# Mutations in an antibody Fv directed at a cupin domain

The site on this cupin type-2 domain-containing protein posed a mixed chemical problem: hydrophobic side chains on its strands lay beside loops bearing acidic residues and exposed backbone. A binder had to cover the first without leaving the polar groups unpaired. All structures and binding outcomes here were computed, not measured.

Target sequence: MTTLENSVIFDKGELITNDYFIGNAYLKMLVPEDTVYNCPIGNVTFEPGARNNWHIHDGGQILLVTGGTGYYQEEGQPAKLLKEGDVVTIPKDVKHWHGATKDSWFVHLAISTNVELGGTTWLEPVSDEHYDKL

Starting Fv: VH: EVQLVQSGAEVKKPGASVKVSCKASGYTDAKYFTHWVRQAPGQGLEWIGYIYIKYSTITYRRKFQGRVTMTADTSTSTVYMELSSLRSEDTAVYYCARQERSASWFDYWGQGTLVTVSS VL: DVQVTQSPSSLSASVGDRVTITCRSSQSLKDFMGKDTLSWYLHKPGKAPQLLIYEGSKRFSGVPDRFSGSGSGTDFTLTISSLQPEDFATYYCQQMYGNPPTFGQGTKVEIK

Structure prediction before any mutation:
Amino acid sequence: MTTLENSVIFDKGELITNDYFIGNAYLKMLVPEDTVYNCPIGNVTFEPGARNNWHIHDGGQILLVTGGTGYYQEEGQPAKLLKEGDVVTIPKDVKHWHGATKDSWFVHLAISTNVELGGTTWLEPVSDEHYDKL
Amino acid sequence: EVQLVQSGAEVKKPGASVKVSCKASGYTDAKYFTHWVRQAPGQGLEWIGYIYIKYSTITYRRKFQGRVTMTADTSTSTVYMELSSLRSEDTAVYYCARQERSASWFDYWGQGTLVTVSS
Amino acid sequence: DVQVTQSPSSLSASVGDRVTITCRSSQSLKDFMGKDTLSWYLHKPGKAPQLLIYEGSKRFSGVPDRFSGSGSGTDFTLTISSLQPEDFATYYCQQMYGNPPTFGQGTKVEIK
Repeated sequence: MTTLENSVIFDKGELITNDYFIGNAYLKMLVPEDTVYNCPIGNVTFEPGARNNWHIHDGGQILLVTGGTGYYQEEGQPAKLLKEGDVVTIPKDVKHWHGATKDSWFVHLAISTNVELGGTTWLEPVSDEHYDKL
Repeated sequence: EVQLVQSGAEVKKPGASVKVSCKASGYTDAKYFTHWVRQAPGQGLEWIGYIYIKYSTITYRRKFQGRVTMTADTSTSTVYMELSSLRSEDTAVYYCARQERSASWFDYWGQGTLVTVSS
Repeated sequence: DVQVTQSPSSLSASVGDRVTITCRSSQSLKDFMGKDTLSWYLHKPGKAPQLLIYEGSKRFSGVPDRFSGSGSGTDFTLTISSLQPEDFATYYCQQMYGNPPTFGQGTKVEIK
């Protein structure tokens, strides 16, 4: 097991404590909420096995993978394995999740888009049963 | 004119089940969660869980897991909460409340349903 | 779980008084978008609870101007600038930063 003290490019930030994540994940806001740019950007770091709940971004979101190995999955679709350099464009109103593989840290930028349409709608946890079959 | 209208008061014996309804009117948008919150006599408000029909998403507070079931009938815009294996400490007023899906607040509440559990 | 604590537990006041109620969170309630996930409700026995303030400071539609919310992060205040007879009730703050949502213990505002 490797310990990642800092993210590959950007600061890991602080532990996320909102209970919409399984395992430990960290957030550093790089571009905070600001009506001028309408494009908040966070650096998100997941420990091995950590992942968020199923959720929706009302205005969509873009992920830029900057390190490690993770999953992205839309409801009803197979999970997609992600690696450094991958780009995910998450459509509005699509139920999905993302997080680390069980053997690797996973780091990505999260770019919120169309923020006037709303924020994040958090749904149920991604169960161990579901996750372990990936 | 958003309204949430709940079913009437219930008196139950320990070990029974109760099913409370919450009928919505004034909105048909699938962008709303329905939450259940209760208040026991002399106590504060206690969150029980929610249902979000569009994605068939249901979450229960851990202490109620295994005893609570939430369901919906979309044709009548009605959500149900059923609590089983009732105990005297389940005596409370039960409320439904509405949350727009990315909001962090409940904008409208039902009038409450008194459930009394007594021998 | 995130805890919110109200102060005072109860108070007595006269019509026309300025009333303040505080709500303190065990951690910051700011979400990813920088919004405060704190709301205030008014509750009278036998009635549905009523939303007063959302996102820490925003007045809900139809709520009189005498109600205002202030504060950010961990410390929040509900102010009633001139108490009216219909304002004698119990007031609750609620956080929805994450699961589960939790409520303060309530503040009962009674007529002096």

Residues were numbered sequentially along each chain. Each variant was compared with its parent sequence, the best design up to that point.

## Light-chain Asn99 to threonine

With threonine in place of light-chain Asn99, predicted binding went up. In CDR-L3, asparagine had made a backbone hydrogen bond with target Asn18 and rested against Tyr20; threonine bonded through its backbone to target Asp19. Heavy-chain Tyr55 and Ser102 also gained backbone hydrogen bonds, suggesting a benefit spread across the interface. The mutation was carried forward.

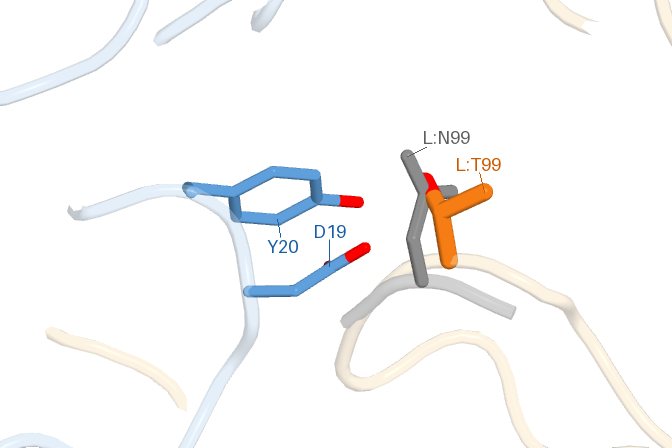
Threonine (orange) in place of light-chain Asn99 (gray), with target Asp19 and Tyr20 (blue). Here and below, any dashes link polar atoms that lie close in one sampled model; the text goes by what most predictions agree on, which may be fewer bonds.

## Light-chain Met96 to leucine

Modelled binding with leucine in place of light-chain Met96 was on par with that of the parent sequence. Either hydrophobic side chain in this CDR-L3 position only grazed target Tyr20, so little was probably at stake. Methionine was retained.

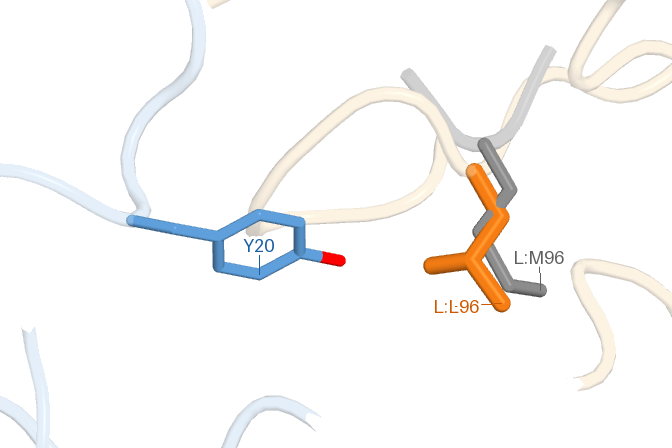
Leucine in place of light-chain Met96, with target Tyr20.

## Heavy-chain Arg101 to leucine

With leucine in place of heavy-chain Arg101, the interaction was predicted to be strongly disfavoured. The CDR-H3 arginine had formed salt bridges with target Asp58 and Asp93 and lain against Thr121. The variant could not be placed reliably, plausibly because leucine offered those carboxylates no countercharge.

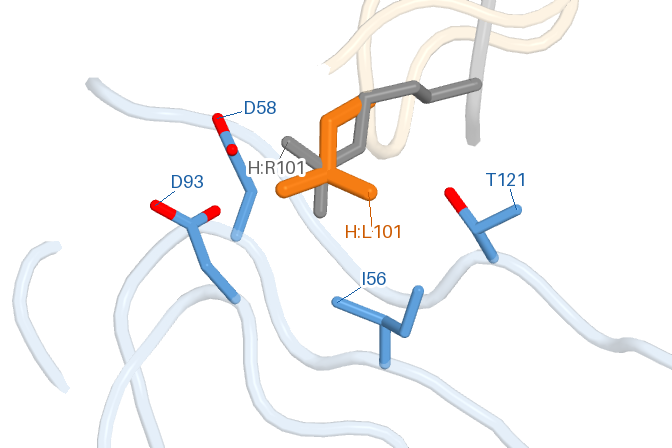
Leucine in place of heavy-chain Arg101, with target Asp58, Asp93 and Thr121.

## Light-chain Tyr97 to glutamate

Affinity with glutamate in place of light-chain Tyr97 was estimated to be far lower than that of the parent sequence. The CDR-L3 tyrosine had covered target Thr17 and Asn18 and hydrogen-bonded to Thr17. No dependable binding geometry emerged, perhaps because the mutation removed the ring and brought negative charge towards target Asp19.

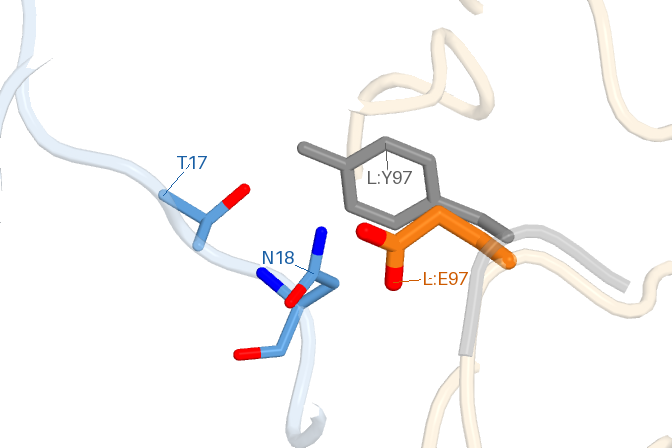
Glutamate in place of light-chain Tyr97, with target Thr17 and Asn18.

## Light-chain Thr99 to isoleucine

When isoleucine was introduced in place of light-chain Thr99, computed binding was greatly weakened. The variant's position on the target was uncertain. Threonine had bonded to target Asp19 through its backbone, which isoleucine shares, so the contacts did not explain the loss.

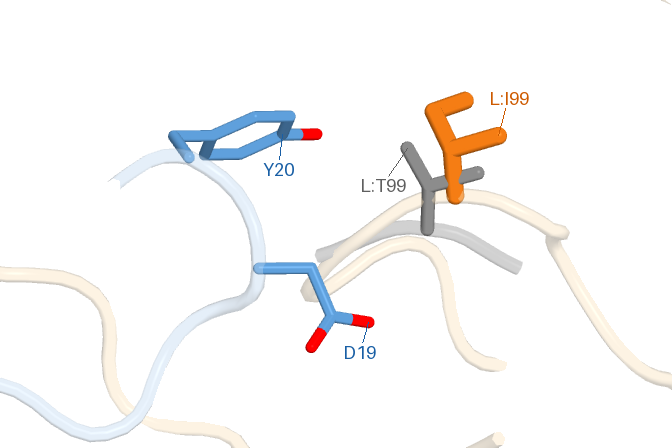
Isoleucine in place of light-chain Thr99, with target Asp19 and Tyr20.

## Heavy-chain Thr57 to serine

The verdict on serine in place of heavy-chain Thr57 was improved predicted binding. This CDR-H2 residue kept its contact with target Leu123 and hydrogen bond to Glu124, and now also bonded to the Glu124 backbone, as did heavy-chain Tyr50. Removing a methyl group may have allowed a closer approach. Although light-chain Lys35 lost its salt bridge to target Glu33, serine was carried forward.

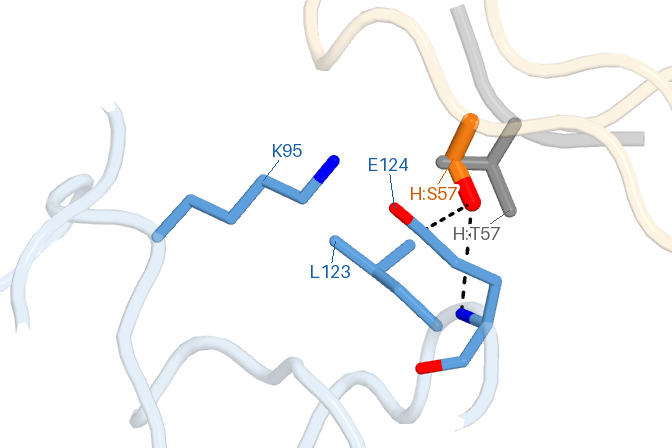
Serine in place of heavy-chain Thr57, with target Leu123 and Glu124.

## Light-chain Phe32 to leucine

With leucine in place of light-chain Phe32, predicted binding held steady. Like the CDR-L1 ring, leucine met target Phe21 and Leu27, and it also reached Ile16, while light-chain Lys35 regained its salt bridge. An aliphatic group apparently sufficed in this background, but phenylalanine was retained.

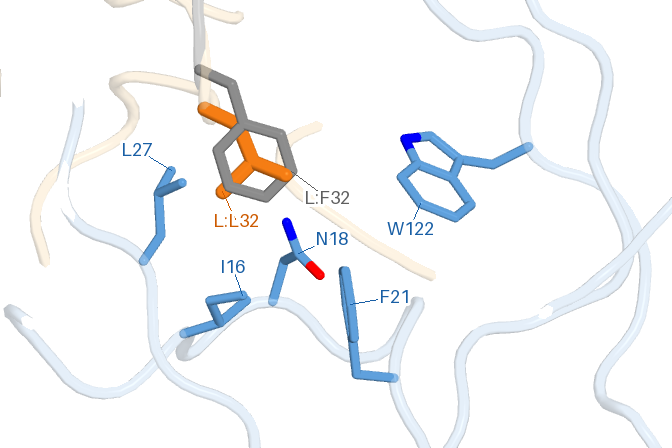
Leucine in place of light-chain Phe32, with target Ile16, Phe21 and Leu27.

## Heavy-chain Tyr55 to phenylalanine; light-chain Met33 to tyrosine and Thr99 to isoleucine

With phenylalanine in place of heavy-chain Tyr55, tyrosine in place of light-chain Met33 and isoleucine in place of light-chain Thr99, modelled binding was better than that of the parent sequence.

Heavy-chain Phe55 stayed against target Ile56 and Leu123, giving up the hydrogen bond to Asp93. Light-chain Met33 had touched target Glu33, Pro40 and Val115; tyrosine lay against Ser112, Val115 and Gly119 and hydrogen-bonded to Ser112 and Thr120, apparently suiting this partly polar patch. Light-chain Ile99 contacted target Asp19 and Tyr20 and paired with the Asn18 backbone, while light-chain Phe32 gained target Met29 and Pro40.

All three mutations were carried forward, though none could be credited individually. Isoleucine had fared badly alone, so its effect seemed to depend on context.

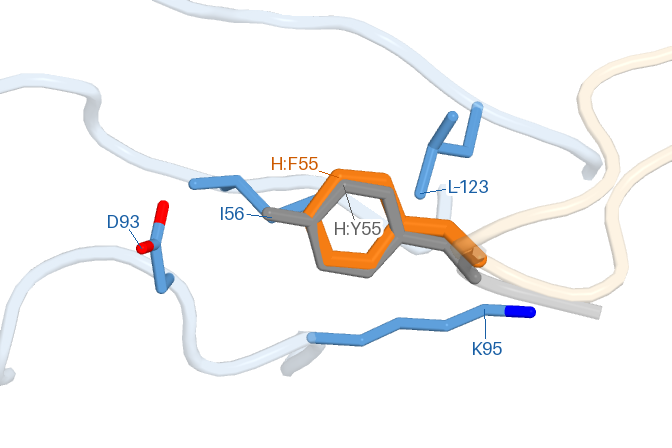
Phenylalanine in place of heavy-chain Tyr55, with target Ile56, Asp93, Lys95 and Leu123.

## Light-chain Gly98 to asparagine

With asparagine in place of light-chain Gly98, the interaction was predicted to be disfavoured. Glycine had scarcely reached the target, whereas asparagine contacted target Asn18 and Asp19 and bonded to the Asp19 backbone. However, heavy-chain Ser56 lost its bond to target Lys95, and light-chain Phe32 left target Pro40. Added bulk in CDR-L3 may have shifted the Fv.

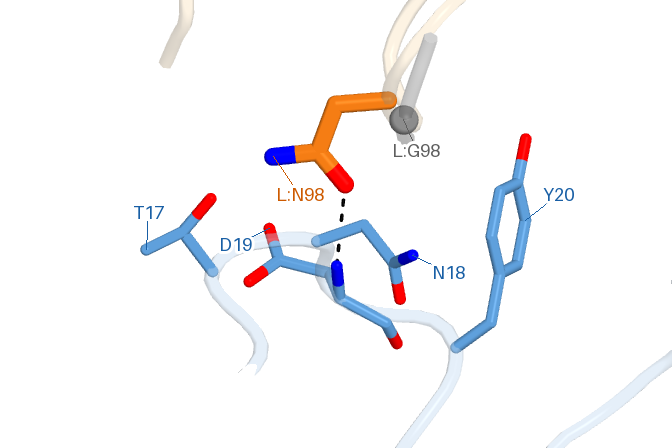
Asparagine in place of light-chain Gly98, with target Asn18 and Asp19.

## Light-chain Phe32 to leucine, beside Tyr33

Affinity with leucine in place of light-chain Phe32 was estimated to be lower than that of the parent sequence. The ring had spanned target Leu27, Met29, Pro40 and Gly42; leucine again settled on Ile16, Phe21 and Leu27. Light-chain Tyr33 lost its packing against target Ser112 and Val115, suggesting that phenylalanine now helped to seat its neighbour.

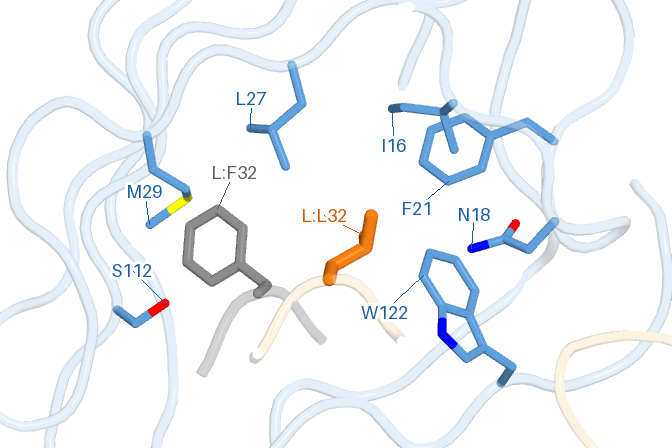
Leucine in place of light-chain Phe32, with target Phe21, Leu27 and Met29.

## Heavy-chain Ser57 to asparagine and Ser102 to histidine; light-chain Phe32 to asparagine

When asparagine was introduced in place of heavy-chain Ser57 and light-chain Phe32, with histidine in place of heavy-chain Ser102, computed binding was severely weakened. No trustworthy complex resulted. Heavy-chain Ser102 had hydrogen-bonded to target Asp58, Gly119 and Thr121, where histidine may have been too large. The asparagines could have disrupted bonding to target Glu124 and hydrophobic packing around Leu27, but these causes were not separable.

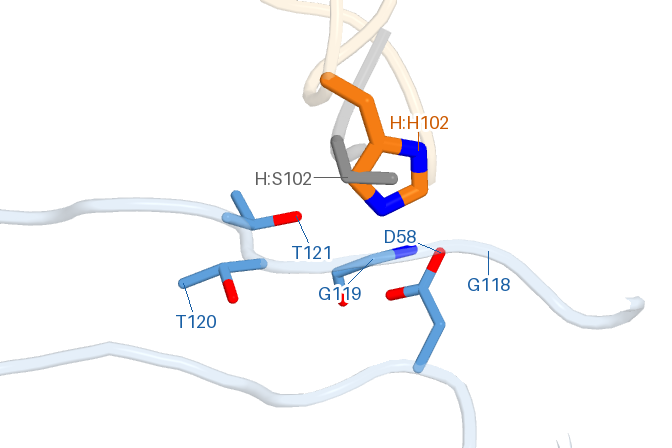
Histidine in place of heavy-chain Ser102, with target Asp58, Gly119 and Thr121.

## Light-chain Phe32 to leucine, Gly98 to asparagine and Ile99 to threonine

For light-chain leucine in place of Phe32, asparagine in place of Gly98 and threonine in place of Ile99, the prediction was reduced binding. Leucine moved towards target Ile16 and Phe21, while asparagine and threonine bonded to target Asp19. Heavy-chain Tyr50 and Ser57 lost their bonds to the target Glu124 backbone. The first two mutations had each been unfavourable in this parent sequence, and threonine did not rescue them.

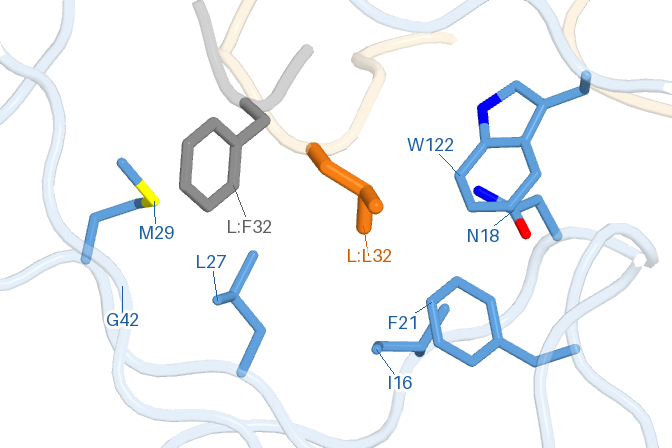
Leucine in place of light-chain Phe32, with target Ile16, Phe21, Leu27 and Gly42.

## Light-chain Gly98 to serine

With serine in place of light-chain Gly98, predicted binding stayed about the same. Serine touched target Asn18 and bonded to the Asp19 backbone, and light-chain Tyr97 regained target Thr17. These gains were perhaps offset as light-chain Phe32 and Tyr33 lost target Pro40 and Ser112, respectively. Glycine was retained.

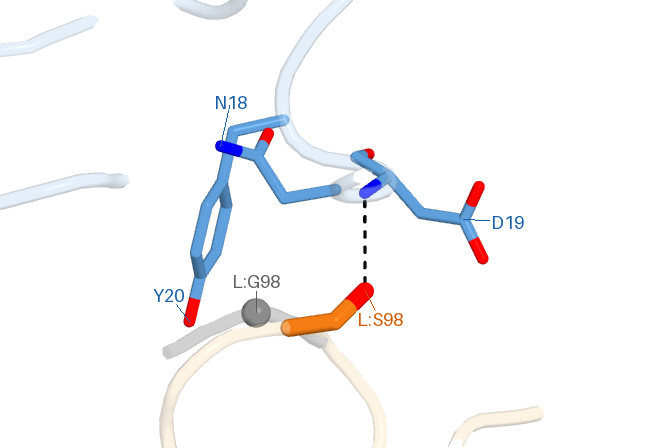
Serine in place of light-chain Gly98, with target Asn18, Asp19 and Tyr20.

## Heavy-chain Phe55 to tyrosine and Ser56 to aspartate; light-chain Gly98 to asparagine

With tyrosine in place of heavy-chain Phe55, aspartate in place of heavy-chain Ser56 and asparagine in place of light-chain Gly98, modelled binding was worse than that of the parent sequence. Tyrosine bonded to the target Asp93 backbone, and asparagine to target Asp19. Aspartate lacked serine's backbone bond to target Lys95 and sat near the like-charged Glu124. Its share of the loss was unclear, since the asparagine had been unfavourable alone.

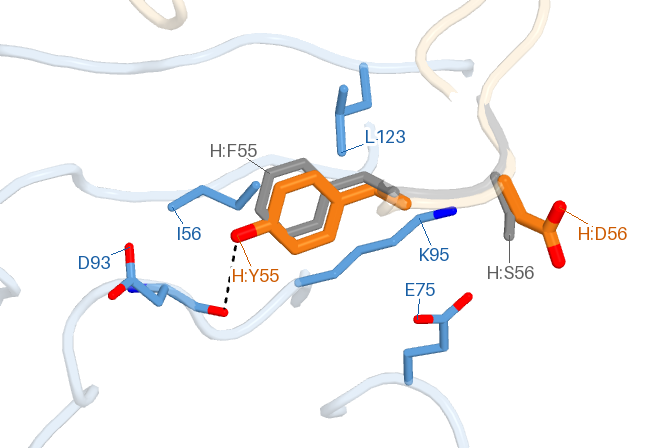
Tyrosine and aspartate in place of heavy-chain Phe55 and Ser56, with target Ile56, Asp93 and Lys95.

## Heavy-chain Tyr52 to methionine; light-chain Phe32 to tyrosine and Tyr33 to leucine

With methionine in place of heavy-chain Tyr52, tyrosine in place of light-chain Phe32 and leucine in place of light-chain Tyr33, the interaction was predicted to be largely unaffected. Methionine only brushed target Leu123, where the CDR-H2 ring had rested. Light-chain Tyr32 took over the hydrogen bond to target Thr120, light-chain Leu33 met target Pro40, and heavy-chain Lys54 gained a salt bridge to target Asp93. These gains may have balanced the lost packing. The mutations were not kept.

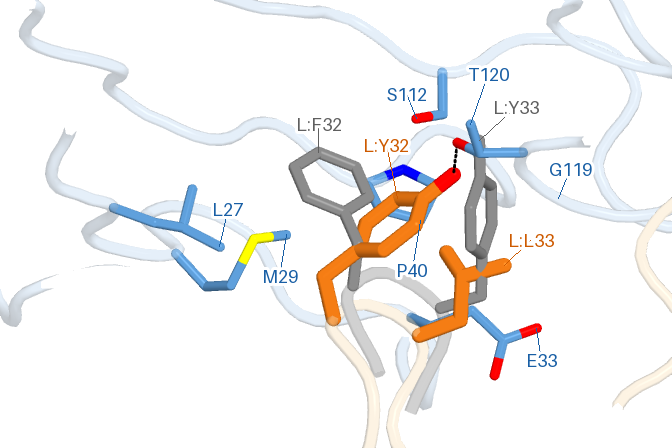
Tyrosine and leucine in place of light-chain Phe32 and Tyr33, with target Pro40, Ser112 and Thr120.

## Heavy-chain Asp29 to leucine; light-chain Phe32 to leucine and Thr37 to valine

With leucine in place of heavy-chain Asp29 and light-chain Phe32, and valine in place of light-chain Thr37, estimated affinity was far below that of the parent sequence. Light-chain Leu32 again shifted towards target Ile16 and Phe21; the other mutated positions made no lasting target contact before or after. Yet heavy-chain Arg101 lost packing against target Asp58, and heavy-chain Ser102 lost hydrogen bonds to target Asp58 and Gly119. An indirect change in loop shape was possible, but no mutation could be singled out.

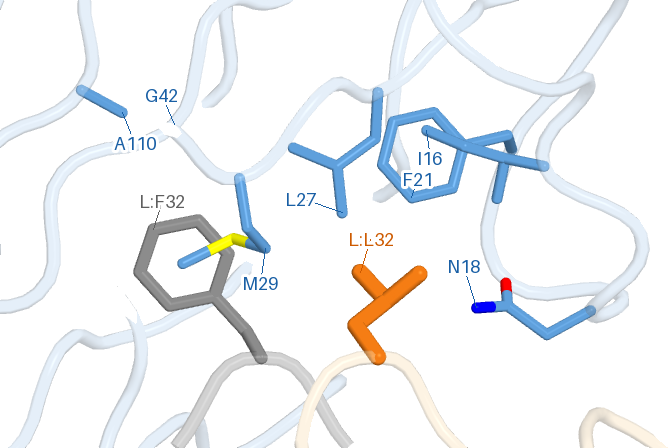
Leucine in place of light-chain Phe32, with target Ile16, Phe21, Leu27 and Met29.

## The combined mutations

The best design carried heavy-chain Phe55 and Ser57 with light-chain Tyr33 and Ile99. Its interface was modelled with confidence, and its predicted binding was far better than that of the starting Fv.

Final Fv: VH: EVQLVQSGAEVKKPGASVKVSCKASGYTDAKYFTHWVRQAPGQGLEWIGYIYIKFSSITYRRKFQGRVTMTADTSTSTVYMELSSLRSEDTAVYYCARQERSASWFDYWGQGTLVTVSS VL: DVQVTQSPSSLSASVGDRVTITCRSSQSLKDFYGKDTLSWYLHKPGKAPQLLIYEGSKRFSGVPDRFSGSGSGTDFTLTISSLQPEDFATYYCQQMYGIPPTFGQGTKVEIK

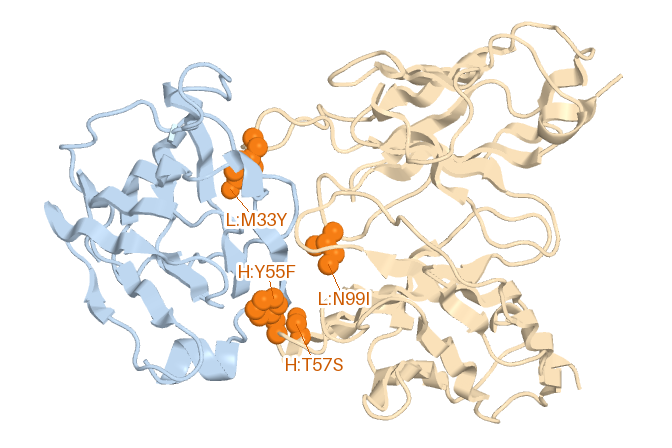
The final complex, with the target pale blue, the binder pale orange and side chains differing from the start as orange spheres.

In CDR-H3, the predictions favoured a positive charge at heavy-chain position 101 for target Asp58 and Asp93, next to a small hydrogen-bonding residue at heavy-chain 102. In CDR-H2, they favoured an aromatic ring at heavy-chain 55 over target Ile56 and Leu123, and serine at heavy-chain 57 for target Glu124.

The preferred light chain placed Phe32 on the hydrophobic patch around target Leu27, and its Tyr33 towards target Ser112 and Thr120, although a tyrosine–leucine pair did comparably in one combination. Along the target loop from Thr17 to Tyr20, the predictions favoured light-chain Tyr97 followed by glycine or serine, with isoleucine at light-chain 99 only alongside its companion mutations.

They argued against leucine at heavy-chain 101, glutamate at light-chain 97, asparagine at light-chain 98, and leucine at light-chain 32 once its neighbour was tyrosine. New local contacts often brought no predicted gain when others were lost elsewhere in the interface.